Mutations in a minibinder against Natterin-3

The target is Natterin-3 from Mirini, possibly a single domain of the protein.

Target sequence: MAGYGWVPPSHCSGTFHWVPSNDGSVPPGAVQAGQDGDGGPLFVGRAFHQGDVIPCKVSVTHGCAYLPFGGQEVMSHNYEVLVSRHIAWQPSRDGEIPSDAIRIGQSSDGEPLYAGRVMHEGTFTPGKVHPSHKCLYIPYGGEEIRFTEYEIMILI

Starting binder sequence: QELPANLTPDQEMAVTILRMLLTDIEQNPGQDERQRKKRAKKYLQILDVEGFEELKEKARAYLAQ

Co-folded model of the target and the binder:
């Protein structure tokens, strides 16, 4: 079994699922991970960009998802939103992946990517934990910003 | 039902990638065609399970263009 150690059972996992969404929409049960600077809620998502499936922040207020890629905050109008009642956030660092972390995405090179968040300028912003880069990247202020200490999303 | 029981993590990701790739092709036609076809072929091969026939048919149709 390639990748991360835990795989949820069957088509009705019961613990989480992904809902295709667009233009700032989020379904009922979406996982809120923080707030942007104007107080708008930010939700956990993932979006496709240049071969990567990238953990991202979904902004209802701005009508899109923002994802960290190539040093930039990239906008996407199409994304998937995480829906679950079984999510927690755990301190982590340096790209460390606990056994309960959920494989959210994948780099074009096949590396699993995970969701994380960090308190930055007064609010939590969700982003991409990149194990081989030993960090979390968040999309913020037009940039992809790197942090070595943050919270990682886990399944409970 | 797009996530049947017993998918490996790689197969689950293949479903996700194929779905997102086909959406991206629809929204941005004519871009990066060589890499798009390479990805479609790779993940279609990984998704060697029963089910997902509509997704597979769309991916195969793209490869045949």
């Amino acid at each position: 079994m390639a990748g991360y150690g835990w795989v949820p059972p069957s088509h009705c996992s019961g613990t989480f699922h992904w809902v295709p969404s667009n233009d700032g929409s989020v379904p009922p049960g979406a996982v809120q991970a923080g707030q942007d600077g104007d107080g708008g809620p930010l939700f956990v998502g993932r979006a496709f960009h240049q071969g990567d499936v990238i953990p991202c922040k979904v902004s209802v207020t701005h009508g899109c998802a923002y994802l960290p890629f190539g040093g930039q905050e990239v906008m996407s109008h199409n994304y998937e939103v995480l829906v679950s009642r079984h999510i927690a956030w755990q301190p982590s660092r340096d790209g460390e992946i606990p056994s309960d972390a959920i494989r959210i995405g994948q780099s074009s090179d096949g590396e699993p990517l995970y969701a994380g968040r960090v308190m930055h300028e007064g609010t939590f912003t969700p982003g991409k934990v990149h194990p081989s880069h030993k960090c979390l990247y968040i999309p913020y202020g037009g940039e992809e910003i790197r942090f070595t200490e943050y919270e990682i999303m886990i399944l409970i | 039902q797009e996530l049947p029981a017993n998918l490996t993590p790689d197969q689950e990701m293949a479903v996700t990638i194929l779905r997102m790739l086909l959406t991206d092709i629809e929204q941005n036609p004519g871009q990066d065609e060589r890499q798009r076809k390479k990805r479609a072929k790779k993940y279609l091969q990984i998704l060697d399970v029963e089910g997902f026939e509509e997704l597979k048919e769309k991916a195969r149709a793209y490869l045949a263009q």

All structures and binding outcomes here are computational predictions, and none has been measured.

Round 1 tries M20N, which is predicted to destabilize the complex severely. In the starting design, Met20 of the binder's first helix lies against the target's Arg46, Ala47, Phe48, Val53 and Glu80. With asparagine there, the binder cannot be placed reliably. A short polar side chain probably cannot cover this largely nonpolar patch.

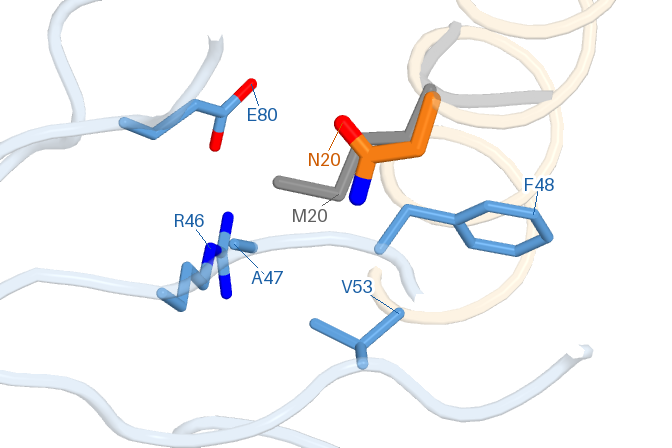
M20N laid onto the earlier pose, with the old side chain gray, the new one orange and target residues Arg46, Ala47, Phe48, Val53 and Glu80 blue. In every panel, a dashed line is a polar contact in that particular model; the discussion ignores those that don't recur across predictions.

In round 2, N6H leaves predicted stability essentially unchanged. The binder's loop residue Asn6 only grazes the target's Ser10, and histidine finds no lasting partner. The pose moves, but there seems to be little contact to lose. The starting design remains the incumbent.

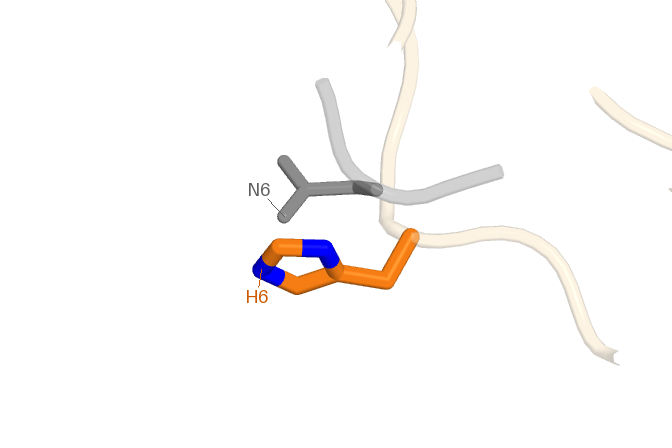
N6H, with no target residue near enough to be drawn.

P4L, in round 3, makes no appreciable difference to predicted stability. Neither proline nor leucine at this binder loop position keeps in contact with the target, although the pose shifts. The mutation is not kept.

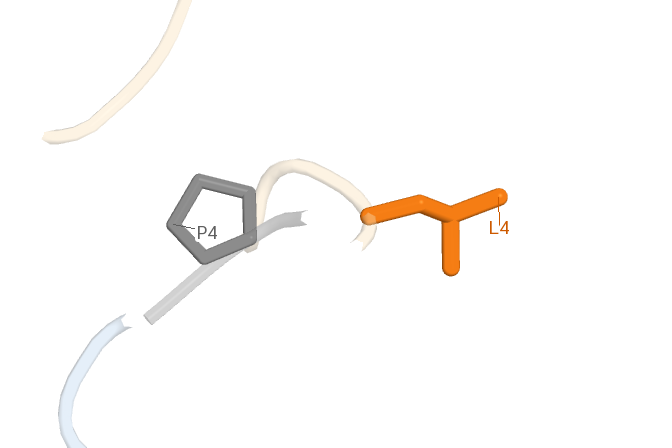
P4L, with the old binder laid onto the new pose and no target residue near enough to be drawn.

Round 4 brings T23Y, which is predicted to stabilize the complex. Thr23, on the binder's first helix, scarcely reaches the target's Asn78. Tyrosine hydrogen-bonds to Asn78 and rests against it and the target's Gly3 and Tyr4. The pose adjusts and binder Met20 loses contact with target Arg46, but the longer side chain with its polar tip appears to more than compensate. This variant becomes the incumbent.

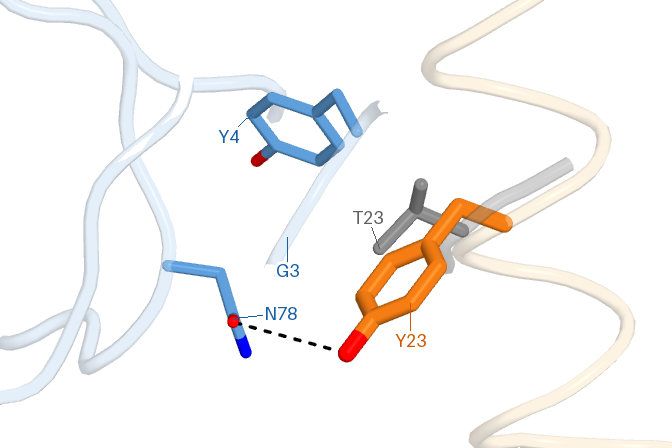
T23Y beside the target's Gly3, Tyr4 and Asn78.

With D10S in round 5, the prediction is a less stable complex. Asp10, on the binder's first helix, forms a salt bridge with Arg103 in a target loop. Serine makes only glancing contact with that arginine, and the pose shifts. The lost charge pair is the likely cost.

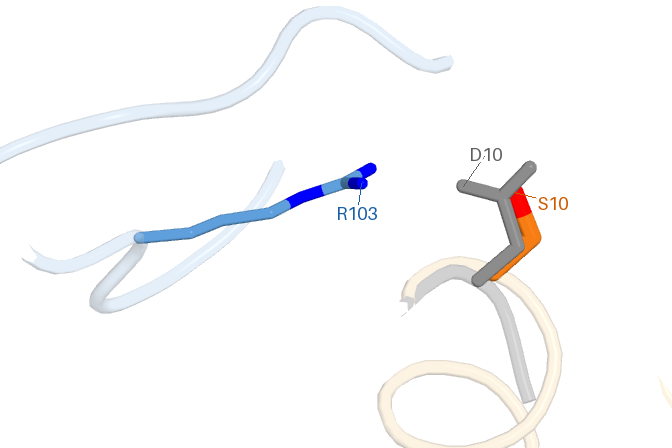
D10S beside the target's Arg103.

Round 6 tests M20L, and the complex is predicted to be strongly destabilized. The incumbent's Met20 contacts the target's Tyr4, Phe48, Val53 and Glu80, whereas the leucine variant has no dependable binding mode. Leucine is hydrophobic and similar in size, so the site seems to need methionine's slender, flexible shape as well as its nonpolar character.

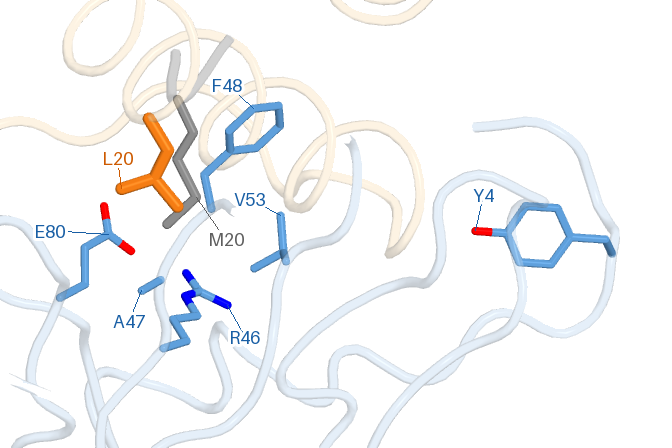
M20L among the target's Tyr4, Arg46, Ala47, Phe48, Val53 and Glu80.

M20E follows in round 7 and is predicted to destabilize the complex sharply. The binder's position on the target again becomes uncertain. Glutamate is unbranched near the backbone, like methionine, but would put a negative charge against the target's Phe48 and Val53 and near its acidic Glu80, which is probably unfavorable.

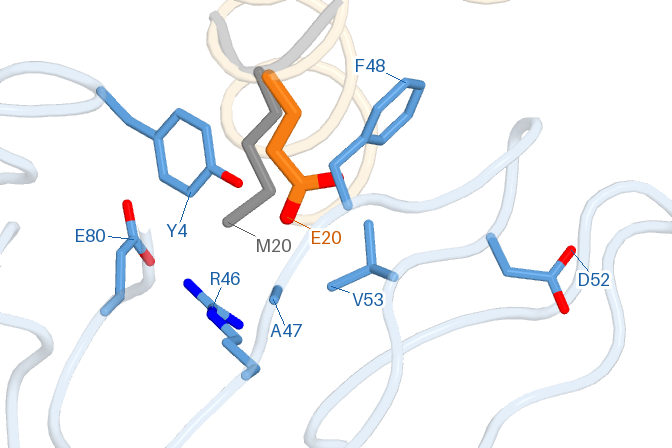
M20E laid onto the earlier pose, among the target's Tyr4, Arg46, Ala47, Phe48, Asp52, Val53 and Glu80.

For I17N, in round 8, a large destabilization is predicted. Ile17, on the binder's first helix, makes only light contact with the target's Phe48, Val53 and Gln106, yet asparagine leaves no credible docked arrangement. Such faint contacts do not account for the size of the loss. Isoleucine may support the helix or shield neighboring nonpolar contacts from water.

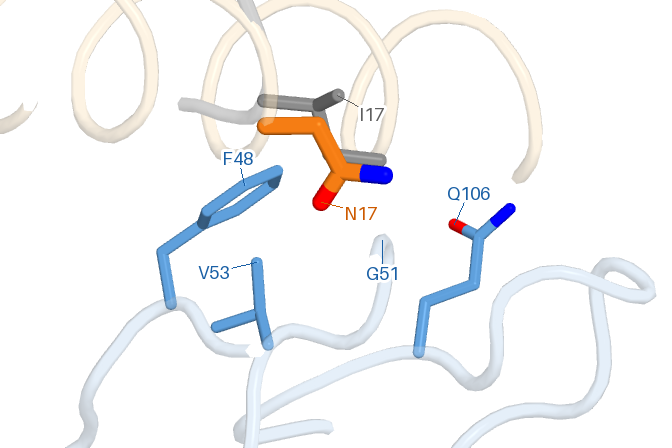
I17N near the target's Phe48, Gly51, Val53 and Gln106.

Round 9 makes D24E, which is predicted to destabilize the complex greatly. Asp24, on the binder's first helix, sits against the target's Phe48, and glutamate does too, though in a shifted pose. With both charge and partner preserved, the contacts offer no clear explanation. The extra methylene may be hard to accommodate.

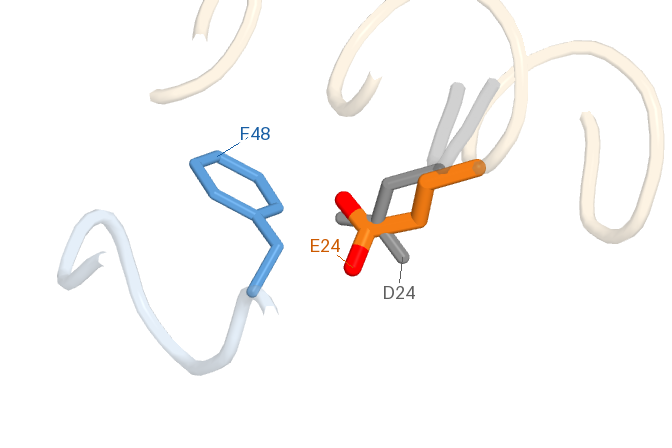
D24E beside the target's Phe48.

In round 10, N6Y is predicted to destabilize the complex. In the pose adopted since T23Y, binder Asn6 touches and hydrogen-bonds to the target's His11. Tyrosine holds no lasting contact, and the binder moves. Losing that bond may explain the difference from the neutral N6H, which was made when Asn6 had no such bond to give up.

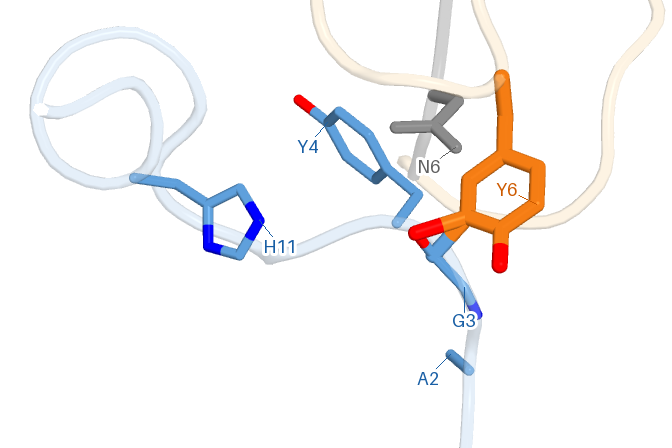
N6Y near the target's Ala2, Gly3, Tyr4 and His11.

D10I, in round 11, carries a large predicted loss of stability. The binder's salt bridge to target Arg103 gives way to a marginal contact, and the pose changes. Both uncharged replacements thus suggest that the carboxylate matters. Isoleucine may fare worse than serine because it also puts a branched, nonpolar group beside a charge.

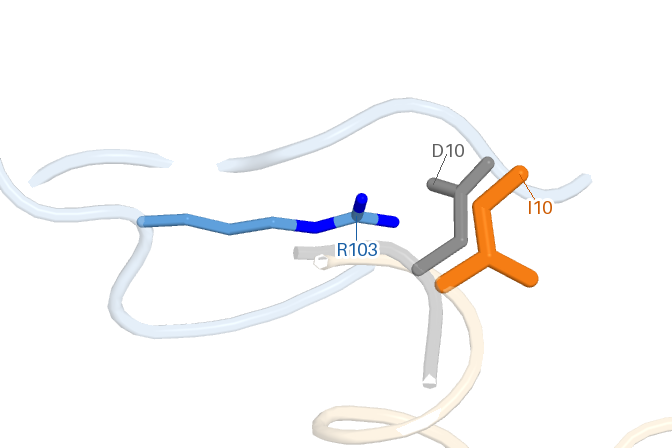
D10I beside the target's Arg103.

Round 12 tries P4S, with predicted stability about the same as the incumbent's. Binder Pro4 now rests on the target's Pro8, and serine gives up that contact at no evident cost. Together with P4L, this suggests that the position contributes little. Proline stays.

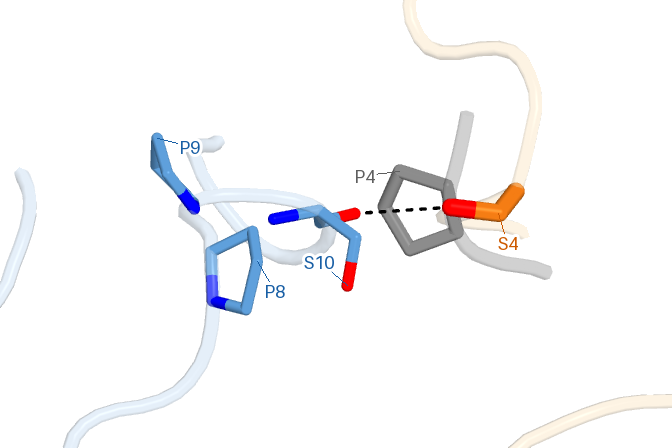
P4S near the target's Pro8, Pro9 and Ser10.

Y23M, the mutation in round 13, is predicted to destabilize the complex. The binder's Tyr23 touches the target's Gly3 and Tyr4 and hydrogen-bonds to its Asn78, while methionine keeps none of these contacts and the pose shifts. Length alone seems insufficient without the ring and its hydroxyl.

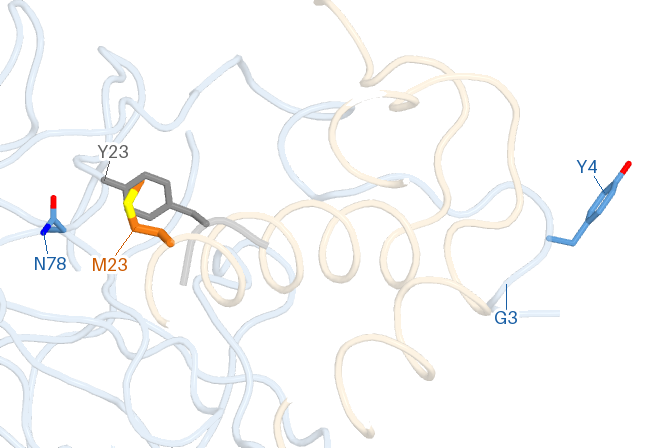
Y23M near the target's Gly3, Tyr4 and Asn78.

Round 14 introduces R39Q, and the complex is predicted to be stabilized. Arg39, on the binder's second helix, leans on Gly51 in a target loop. Glutamine preserves the contact and adds a hydrogen bond to that glycine's backbone. Glycine leaves the main chain accessible, and the shorter, neutral amide appears better placed to meet it. The design carrying T23Y/R39Q becomes the incumbent.

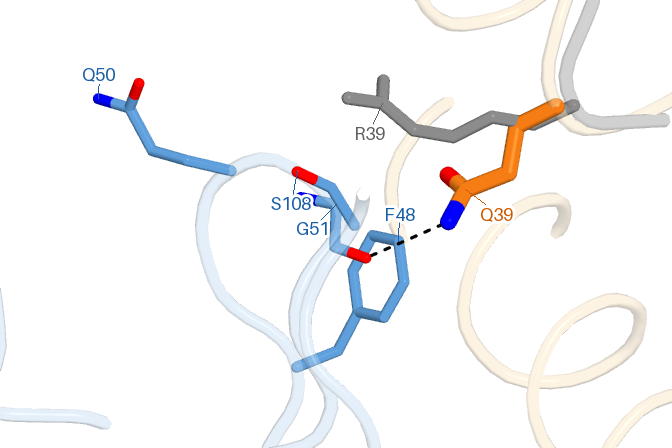
R39Q near the target's Phe48, Gln50, Gly51 and Ser108.

In round 15, L21F is predicted to destabilize the complex heavily. Leu21, on the binder's first helix, lies against the target's Phe48. Phenylalanine still touches that ring, but the pose shifts and binder Gln39 no longer rests against target Gly51. The bulkier side chain probably displaces the binder enough to disturb the second helix's fit.

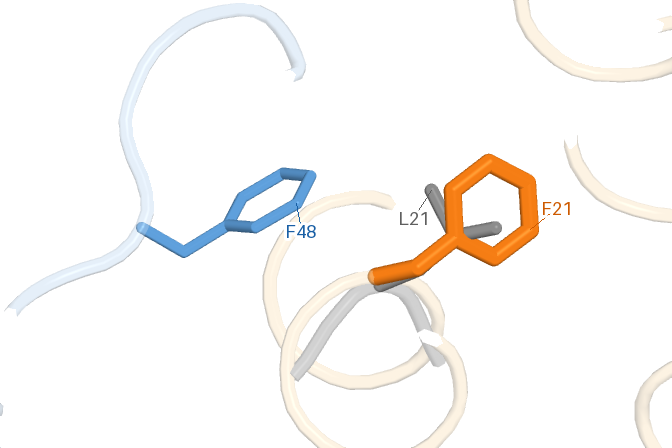
L21F beside the target's Phe48.

Y23F, in round 16, brings a steep predicted destabilization. The incumbent's Tyr23 touches and hydrogen-bonds to the target's Asn78, and the phenylalanine variant has no trustworthy pose. Only the hydroxyl is removed, which points to that hydrogen bond as central to tyrosine's benefit. It does not explain why the loss exceeds that with methionine, which also lacks the hydroxyl.

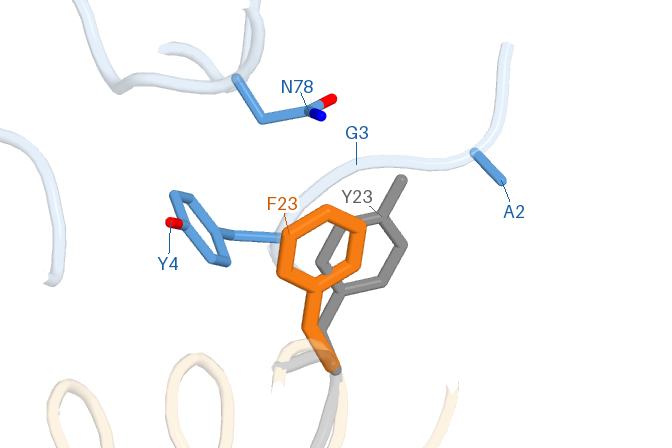
Y23F laid onto the earlier pose, near the target's Ala2, Gly3, Tyr4 and Asn78.

Round 17 tests D24N, which is predicted to leave the complex far less stable. Asparagine touches the target's Phe48 just as the binder's Asp24 does, so the contacts do not reveal the cause. Since glutamate keeps the charge and asparagine keeps the size, the position may require both together.

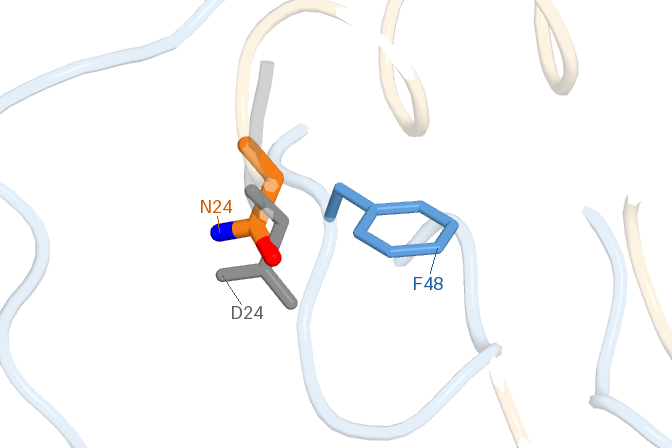
D24N beside the target's Phe48.

The best design overall carries T23Y/R39Q. Its complex is predicted to be much more stable than the starting one, and its interface is modelled with confidence.

Final binder sequence: QELPANLTPDQEMAVTILRMLLYDIEQNPGQDERQRKKQAKKYLQILDVEGFEELKEKARAYLAQ

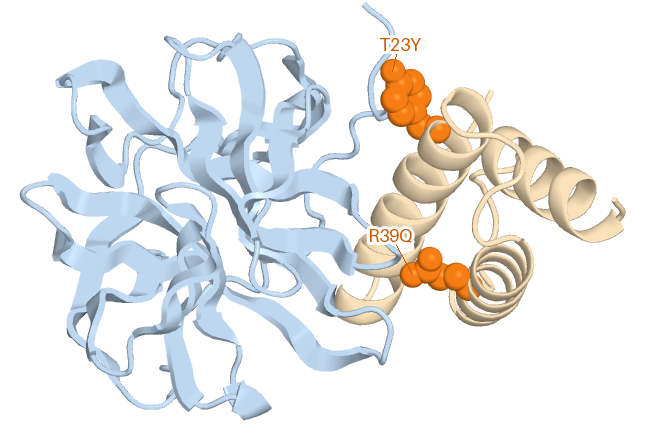
The final complex, with the target pale blue, the binder pale orange and the side chains that differ from the start shown as orange spheres.

The predictions favor a binder whose first helix fits closely over the target's Phe48 and Val53. They favor methionine at binder position 20, which also reaches target Glu80, with isoleucine at 17, leucine at 21 and aspartate at 24. Even conservative substitutions at 20, 21 and 24 are costly in the models, so shape appears to matter as much as chemical class.

Around this core, the predictions favor specific polar partners: an acidic residue at binder position 10 for target Arg103, tyrosine at 23 for target Asn78, and glutamine at 39 for the backbone of target Gly51. The final model also has hydrogen bonds from binder Thr16, Gln35 and Tyr43 to the target's Arg46, Gln50 backbone and Gln106, respectively, while binder Met13 lies against target Arg103, Gly105 and Gln106. Those binder positions were not mutated, so their importance is untested.

Binder position 4 appears tolerant, and position 6 offers no predicted gain from histidine or tyrosine. The changes the predictions argue against are polar residues at binder positions 17 and 20, early branching at 20, extra bulk at 21, a longer or neutral side chain at 24, and removal of the charge at 10 or the tyrosine hydroxyl at 23.